# Side-chain swaps in a minibinder for a YwqK family antitoxin

The target was a toxin-antitoxin system YwqK family antitoxin from Flavobacteriales.

Target sequence: MSQIIKIYNAEDEDNIFEFKGVDNAGGVIYYYEGKPFTGIIQHYSKNIMVGEEEFTDGHIGGVQREYYENGQIKEEYYKYFGKLDKYYKEWDINGNLIRHSIWQNGTKIQTIIQ

Starting binder: DEQLEEVLKAIGRSIKNFADFYSELGPTLTEEKFKLYMKRFVRSFAVLIKGFDIEDKKAVFEQIFDSFKRLQDIYSIDVDFSDYRDEFEELVEQ

The predicted pose of the binder on its target:
């Protein structure tokens, strides 16, 4: 049951989240409503979602996404403690999957599409 | 102060790990994403440093911002660092 928090500018982020430090991977540690944040931050620019960041227990961790201006997904990968894990995927602007690889703790273990 | 040195090392490591992630693994680093992280670094590091009674704040600021300049060089991002430096100094001085 992940919370979704939409951010339209940097000031919103400062007003919504309580900063609790920086982890060893260089990620901010966020609390939300007095608890470590678990959920997704959706970043918007000009009414277009441009990115998504999943947080787990206050740390950046989980699915990370980037989008083209036309709304098409550009990149999706899983991040855990500052490293690629599980998968990395990339699409071109027309929606074709152009890169897909499998990762484990920062090590690429398989390339599916290069 | 040993605690301050540990914080400065952690800041340097955080910046290095951010740079290594994007330069080694190939996720796209857009100008917008870079600016998001720069704002986060500026705010986060100012909060961490503000808790110390630092006699030479300019030297500490320069050490931190040398690391940020390296990020710009690695990613060839055309961003004016003076605004980030001004904001950082203002946040720490409050």
């Amino acid at each position: 049951m992940s919370q979704i928090i939409k951010i339209y500018n940097a000031e919103d982020e400062d007003n919504i989240f309580e900063f609790k430090g920086v982890d060893n991977a260089g990620g901010v540690i966020y609390y939300y409503e007095g608890k470590p944040f678990t959920g997704i931050i959706q970043h918007y620019s000009k009414n277009i979602m441009v990115g998504e960041e999943e947080f787990t227990d206050g740390h950046i961790g989980g699915v990370q996404r980037e989008y083209y201006e036309n709304g098409q997904i550009k990149e999706e990968y899983y991040k855990y403690f500052g490293k690629l894990d599980k998968y990395y995927k990339e699409w071109d602007i027309n929606g074709n999957l152009i890169r897909h690889s499998i990762w484990q703790n920062g090590t690429k273990i398989q390339t599916i599409i290069q | 102060d040993e605690q301050l040195e540990e914080v400065l090392k952690a800041i340097g490591r955080s910046i290095k790990n951010f740079a290594d992630f994007y330069s080694e693994l190939g996720p796209t680093l857009t100008e917008e994403k870079f600016k998001l992280y720069m704002k986060r670094f500026v705010r986060s590091f100012a909060v961490l440093i503000k808790g110390f009674d630092i006699e030479d704040k300019k030297a500490v600021f320069e050490q931190i911002f040398d690391s940020f300049k390296r990020l710009q060089d690695i990613y060839s991002i055309d961003v004016d660092f003076s605004d980030y430096r001004d904001e950082f100094e203002e946040l720490v001085e409050q």

Nothing was measured in a lab; all structures and effects on binding are a model's predictions.

1. Given Leu25Asn, the binder was predicted to bind about as well as before. Both leucine and asparagine at this loop position only grazed the target's Leu84 and Trp103, so there was probably little hydrophobic contact to lose. The starting design remained the current lead.

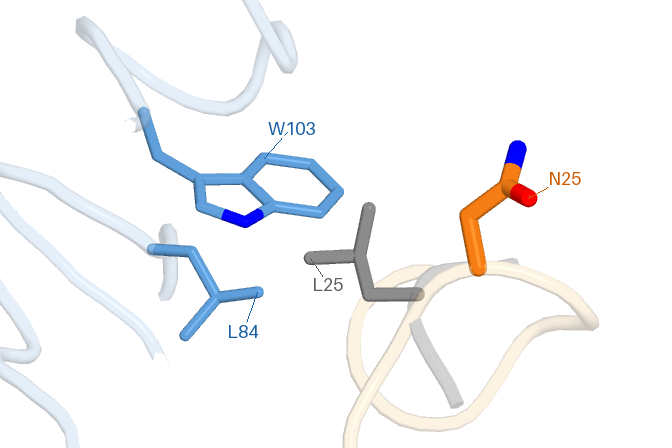
Leu25Asn near the target's Leu84 and Trp103, with the old side chain in gray, the new one in orange and target residues in blue. The close-ups each come from a single predicted structure, whose polar contacts are dashed; the text counts only contacts that most of the models share.

2. There was reason to expect that Lys39Arg + Leu48Glu made binding stronger. In the binder's second helix, Lys39 had only brushed the target's Ala10, whereas arginine rested against it and formed a salt bridge with the target's Asp14. Glu48 gave up leucine's faint contact with the target's Val22. Arginine's broad, charged tip is a plausible source of the gain, but neither swap was tested alone. Both were carried forward.

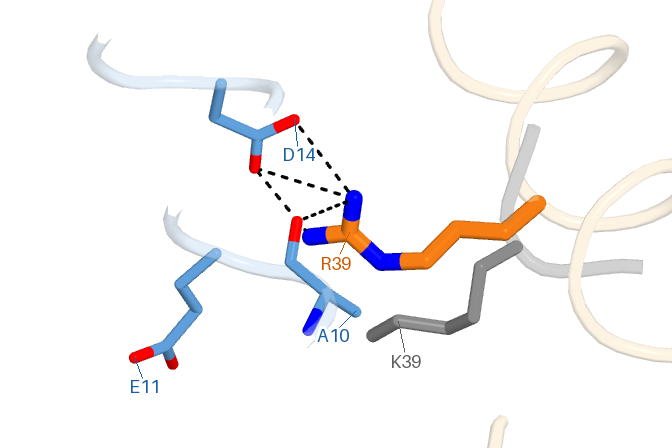
Lys39Arg beside the target's Ala10, Glu11 and Asp14.

3. In the Phe18Leu variant, predicted binding was far weaker than in the current lead, and the binder could not be placed reliably. Phe18, in the first helix, had only skimmed the target's Ala25 and Gly26, which hardly explains such a loss. Its ring may instead support the binder's own fold.

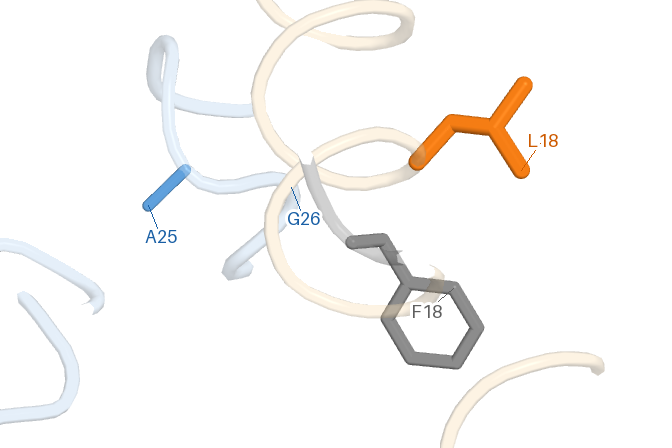
Phe18Leu laid onto the lead's pose, near the target's Ala25 and Gly26.

4. With Lys33Trp + Phe41Glu, the binder was likely to bind far worse. Both positions lie in the second helix, where Lys33 had paired with the target's Glu66 and Phe41 had covered the target's Val22 and Gly26. No dependable binding arrangement emerged. Removing a salt bridge and putting a charge against a nonpolar patch could each have been costly.

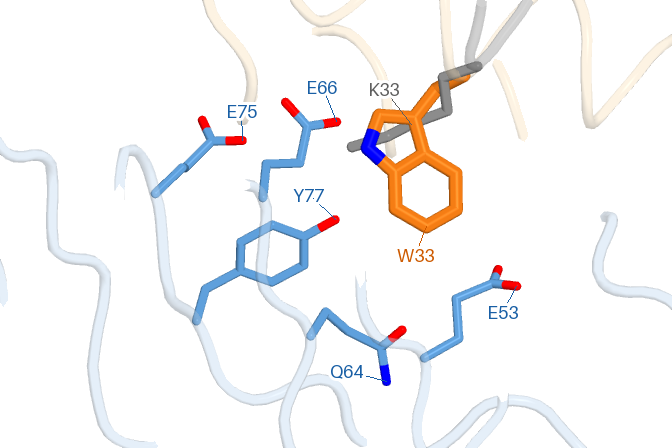
Lys33Trp overlaid on the lead's pose, among target residues including Glu53, Glu66 and Glu75.

5. Ser44Met was expected to make binding much weaker. The small serine in the second helix had sat against the target's Gly21 and hydrogen-bonded to its backbone. Methionine reached the target's Phe19 and Val22, but the binder shifted, and its Pro27 came away from the target's Tyr77 and Leu84. The longer side chain probably did not fit where the two proteins approach so closely.

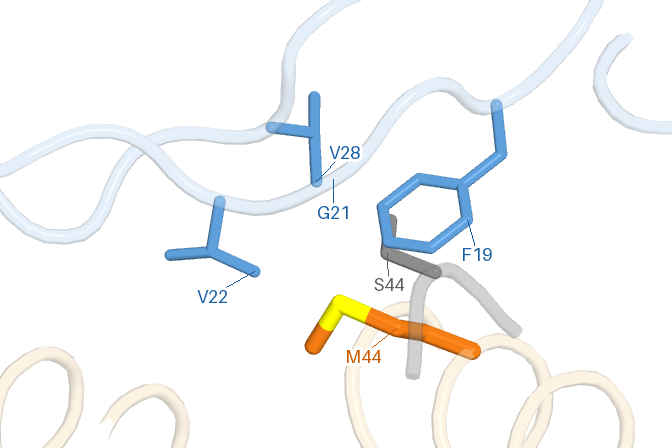
Ser44Met with the target's Phe19, Gly21, Val22 and Val28.

6. In the Tyr22His + Phe41Tyr variant, modelled binding was weaker than in the current lead. Tyr41 kept the packing against the target's Val22 and Gly26 and added a hydrogen bond to the Gly26 backbone. His22, in the first helix, lost only a glancing contact with the target's Tyr77. The contacts leave the decline unexplained, though either more polar ring might have suited its surroundings less well.

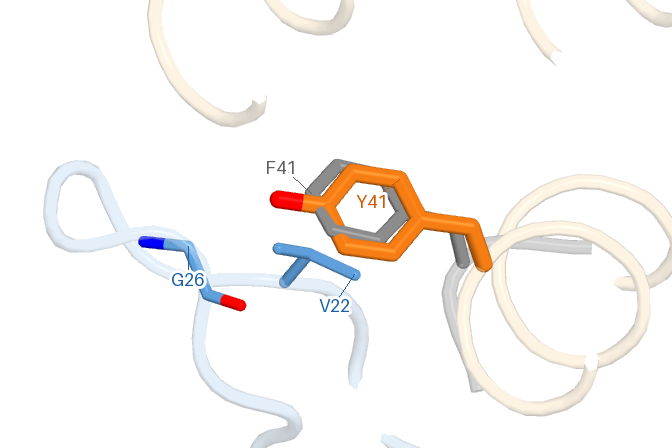
Phe41Tyr next to the target's Val22 and Gly26.

7. Given Arg39Tyr + Arg43Leu, the binder was predicted to bind far worse, and its position became uncertain. These arginines, one helical turn apart, had both formed salt bridges with the target's Asp14, while also leaning on its Ala10 and Phe19, respectively. Tyrosine and leucine offer packing surface but no charge, which suggests that this acidic site needs a positive partner.

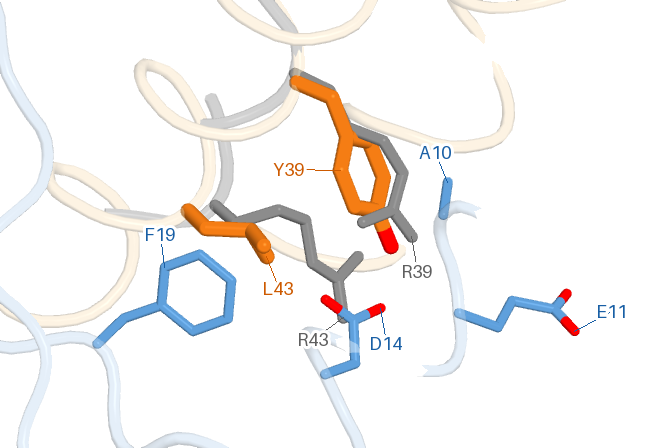
Arg39Tyr + Arg43Leu laid onto the lead's pose, with the target's Ala10, Glu11, Asp14 and Phe19.

8. There was reason to expect that Thr30Asn + Arg39His weakened binding greatly. No trustworthy complex was found. The binder's loop residue Thr30 had made only marginal contact with the target's Glu66, while Arg39 had bridged to the target's Asp14. Histidine is shorter and mostly uncharged at neutral pH, so losing that bridge is a reasonable explanation, although the loop swap may have contributed.

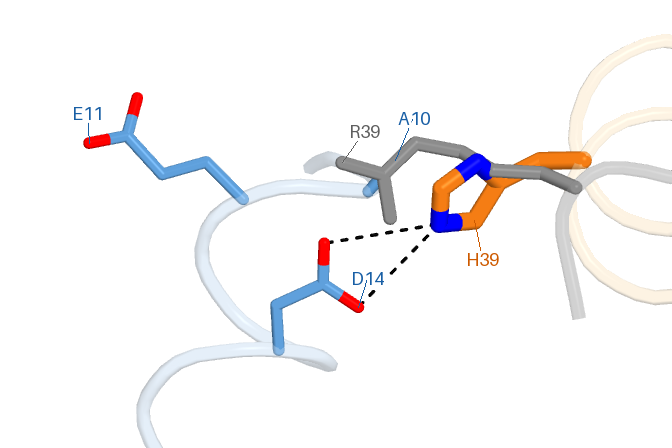
Arg39His near the target's Ala10, Glu11 and Asp14.

9. In the Phe21Ser variant, computed binding was far weaker than in the current lead. From the first helix, Phe21 had nestled among the target's Tyr77, Lys79, Gly82, Lys83 and Leu84. Serine kept just a trace of contact with Lys79, and the binder moved. The ring appeared to be an anchor, filling a space that a small polar side chain could not.

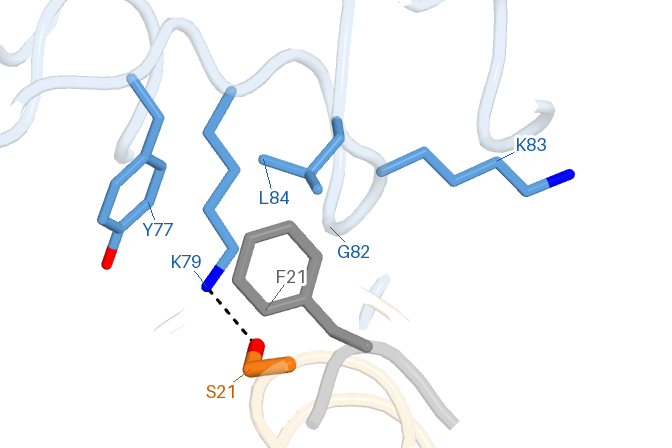
Phe21Ser among the target's Tyr77, Lys79, Gly82, Lys83 and Leu84.

10. With Phe18Leu + Tyr37Phe, the binder was likely to bind much worse. Tyr37, in the second helix, had lain against the target's Gly26 and Ile60 and hydrogen-bonded to its Lys79. Without the hydroxyl, the ring merely grazed Gly26, and the binder's Leu18 had no lasting target contact. Because Phe18Leu alone had already been very damaging in step 3, the hydroxyl's worth remained unclear.

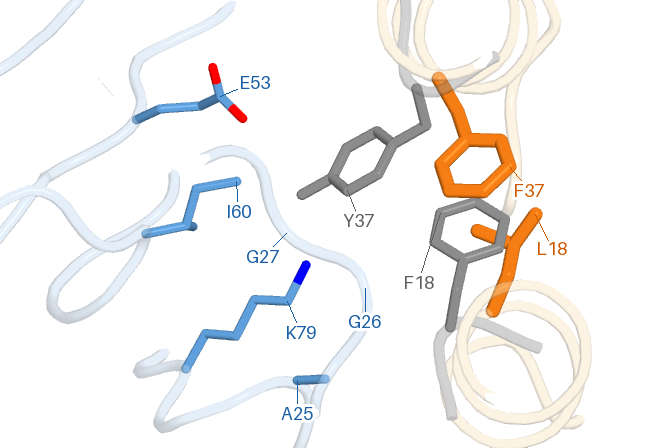
Phe18Leu + Tyr37Phe with target residues including Ala25, Gly26, Ile60 and Lys79.

11. Ala10Lys was expected to make binding stronger. The binder's Ala10, in the first helix, had made no consistent contact, whereas lysine lay against the target's Val22 and hydrogen-bonded to its backbone. A long hydrocarbon stem ending in an amine seems well suited to doing both. Elsewhere, the binder's Val47 gained contact with the target's Phe19 and Lys20, while its Ser14 lost a hydrogen bond to the target's Asp23 backbone. This variant became the current lead.

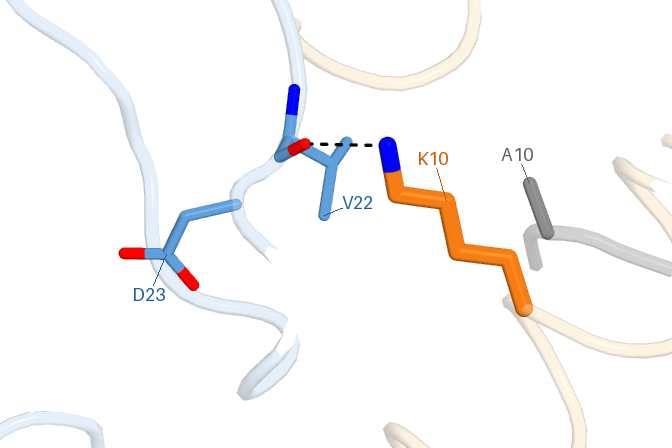
Ala10Lys beside the target's Val22 and Asp23.

12. In the Thr30Pro variant, predicted binding was about as strong as in the current lead. Neither residue held a steady contact with the target, and the loop apparently tolerated proline's rigidity. The binder's nearby Thr28 picked up packing against the target's Glu75 without evident benefit, and the swap was not kept.

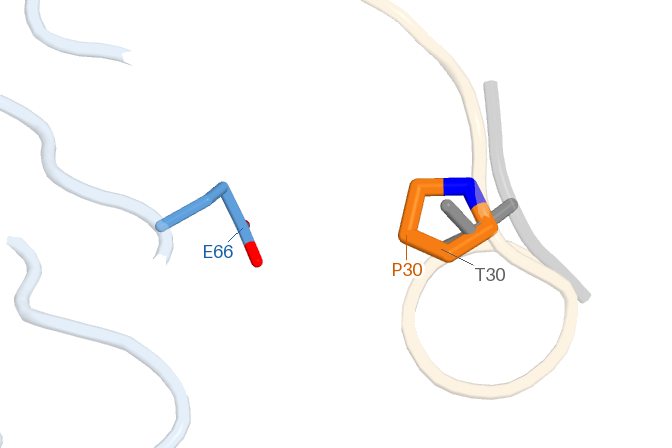
Thr30Pro near the target's Glu66.

13. Given Leu25Asn + Lys33Arg, the binder was expected to bind much as before. Leu25 by now rested on the target's Trp103, a contact that asparagine reduced to a light touch. Arg33 preserved the salt bridge to the target's Glu66 and added one to its Glu53. The effects may have cancelled, or both may have been small. The lead was unchanged.

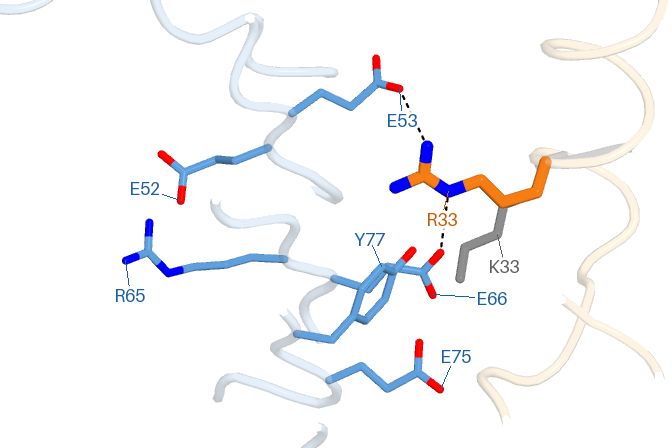
Lys33Arg among target residues including Glu53, Glu66 and Glu75.

14. There was reason to expect that Arg40Trp + Arg43Tyr made binding far weaker. The binder's Arg40 had bridged to the target's Glu13 and Glu53 and lain against its Val28, while Arg43 had engaged the target's Asp14 and Phe19. With bulky neutral rings in their place, the binder had no reliable placement, again pointing to a need for positive charge along the second helix.

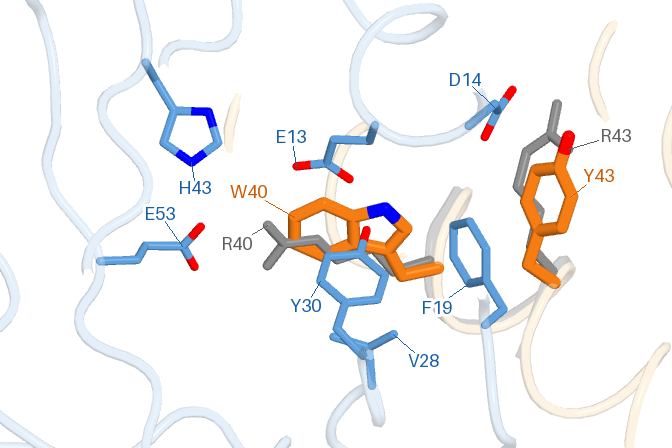
Arg40Trp + Arg43Tyr overlaid on the lead's pose, with target residues including Glu13, Asp14, Phe19 and Glu53.

15. In the Phe21His + Ser44Ala variant, modelled binding roughly matched the current lead. His21 kept contact with the target's Tyr77, reached its Tyr88 and hydrogen-bonded to its Glu75, although the binder's Pro27 lost its former packing partners. Ala44 sat against the target's Gly21 as serine had. Alongside steps 5 and 9, this suggested that a ring at binder position 21 and a small residue at 44 mattered more than their exact identities. Neither swap was adopted.

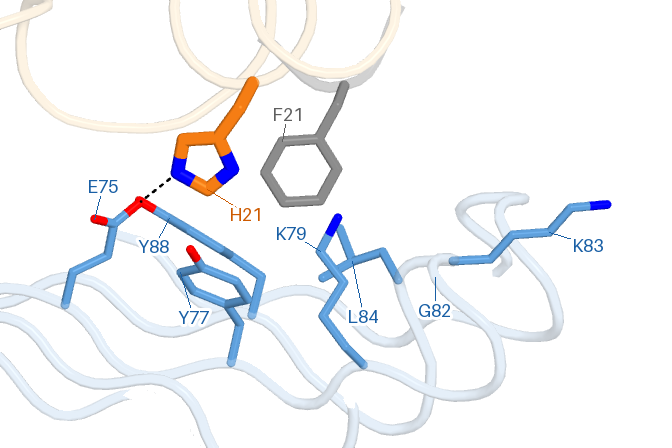
Phe21His with target residues including Glu75, Tyr77, Leu84 and Tyr88.

16. With Leu36Val + Arg39Lys, the binder was likely to bind far worse. In the second helix, Leu36 had rested on the target's His43, but valine met the target's Ala10 instead. Lys39 retained the bridge to the target's Asp14 but lost arginine's packing and backbone hydrogen bond with that alanine. The binder shifted, drawing its Phe21 away from the target's Tyr77 and Lys79. Conserving charge and hydrophobic character was apparently not enough, though either swap could have been responsible.

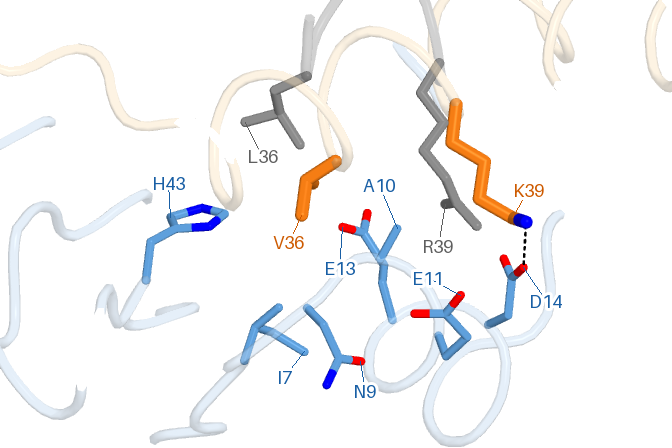
Leu36Val + Arg39Lys with target residues including Ala10, Asp14 and His43.

The best design was the lead from step 11, carrying Ala10Lys + Lys39Arg + Leu48Glu. It was predicted to bind far better than the start, with a confidently modelled interface.

Final binder: DEQLEEVLKKIGRSIKNFADFYSELGPTLTEEKFKLYMRRFVRSFAVEIKGFDIEDKKAVFEQIFDSFKRLQDIYSIDVDFSDYRDEFEELVEQ

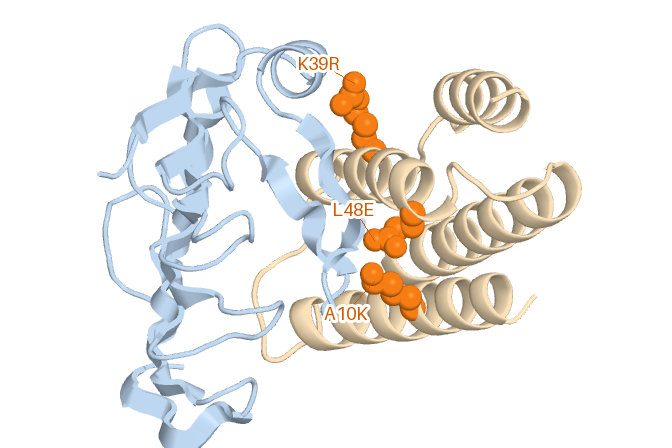
The whole final complex, with the target in pale blue, the binder in pale orange and side chains that differ from the start as orange spheres.

For this target, the predictions favor a positively charged second helix: binder Lys33 facing the target's Glu66, Arg40 facing its Glu13 and Glu53, and Arg39 and Arg43 sharing its Asp14. Arginine also appeared acceptable at 33. Every variant that removed one of these charges fared far worse, although each carried two swaps.

They also favor an aromatic ring at binder position 21 against the target's Tyr77, a small side chain at 44 over the target's Gly21, and lysine at 10 to reach the target's Val22. In the final model, the binder's Phe45, Val47 and Glu48 added contacts along the target's Phe19 to Val22 strand, with Glu48 now hydrogen-bonding to the Val22 backbone. Binder loop positions 25 and 30 seemed more forgiving.

The predictions argue against shrinking the binder's Phe21 to serine, enlarging Ser44 to methionine, or trading Phe18 for leucine, despite how little Phe18 touches the target. On the less direct evidence of paired swaps, they also favor leaving its Tyr22, Leu36 and Phe41 in place.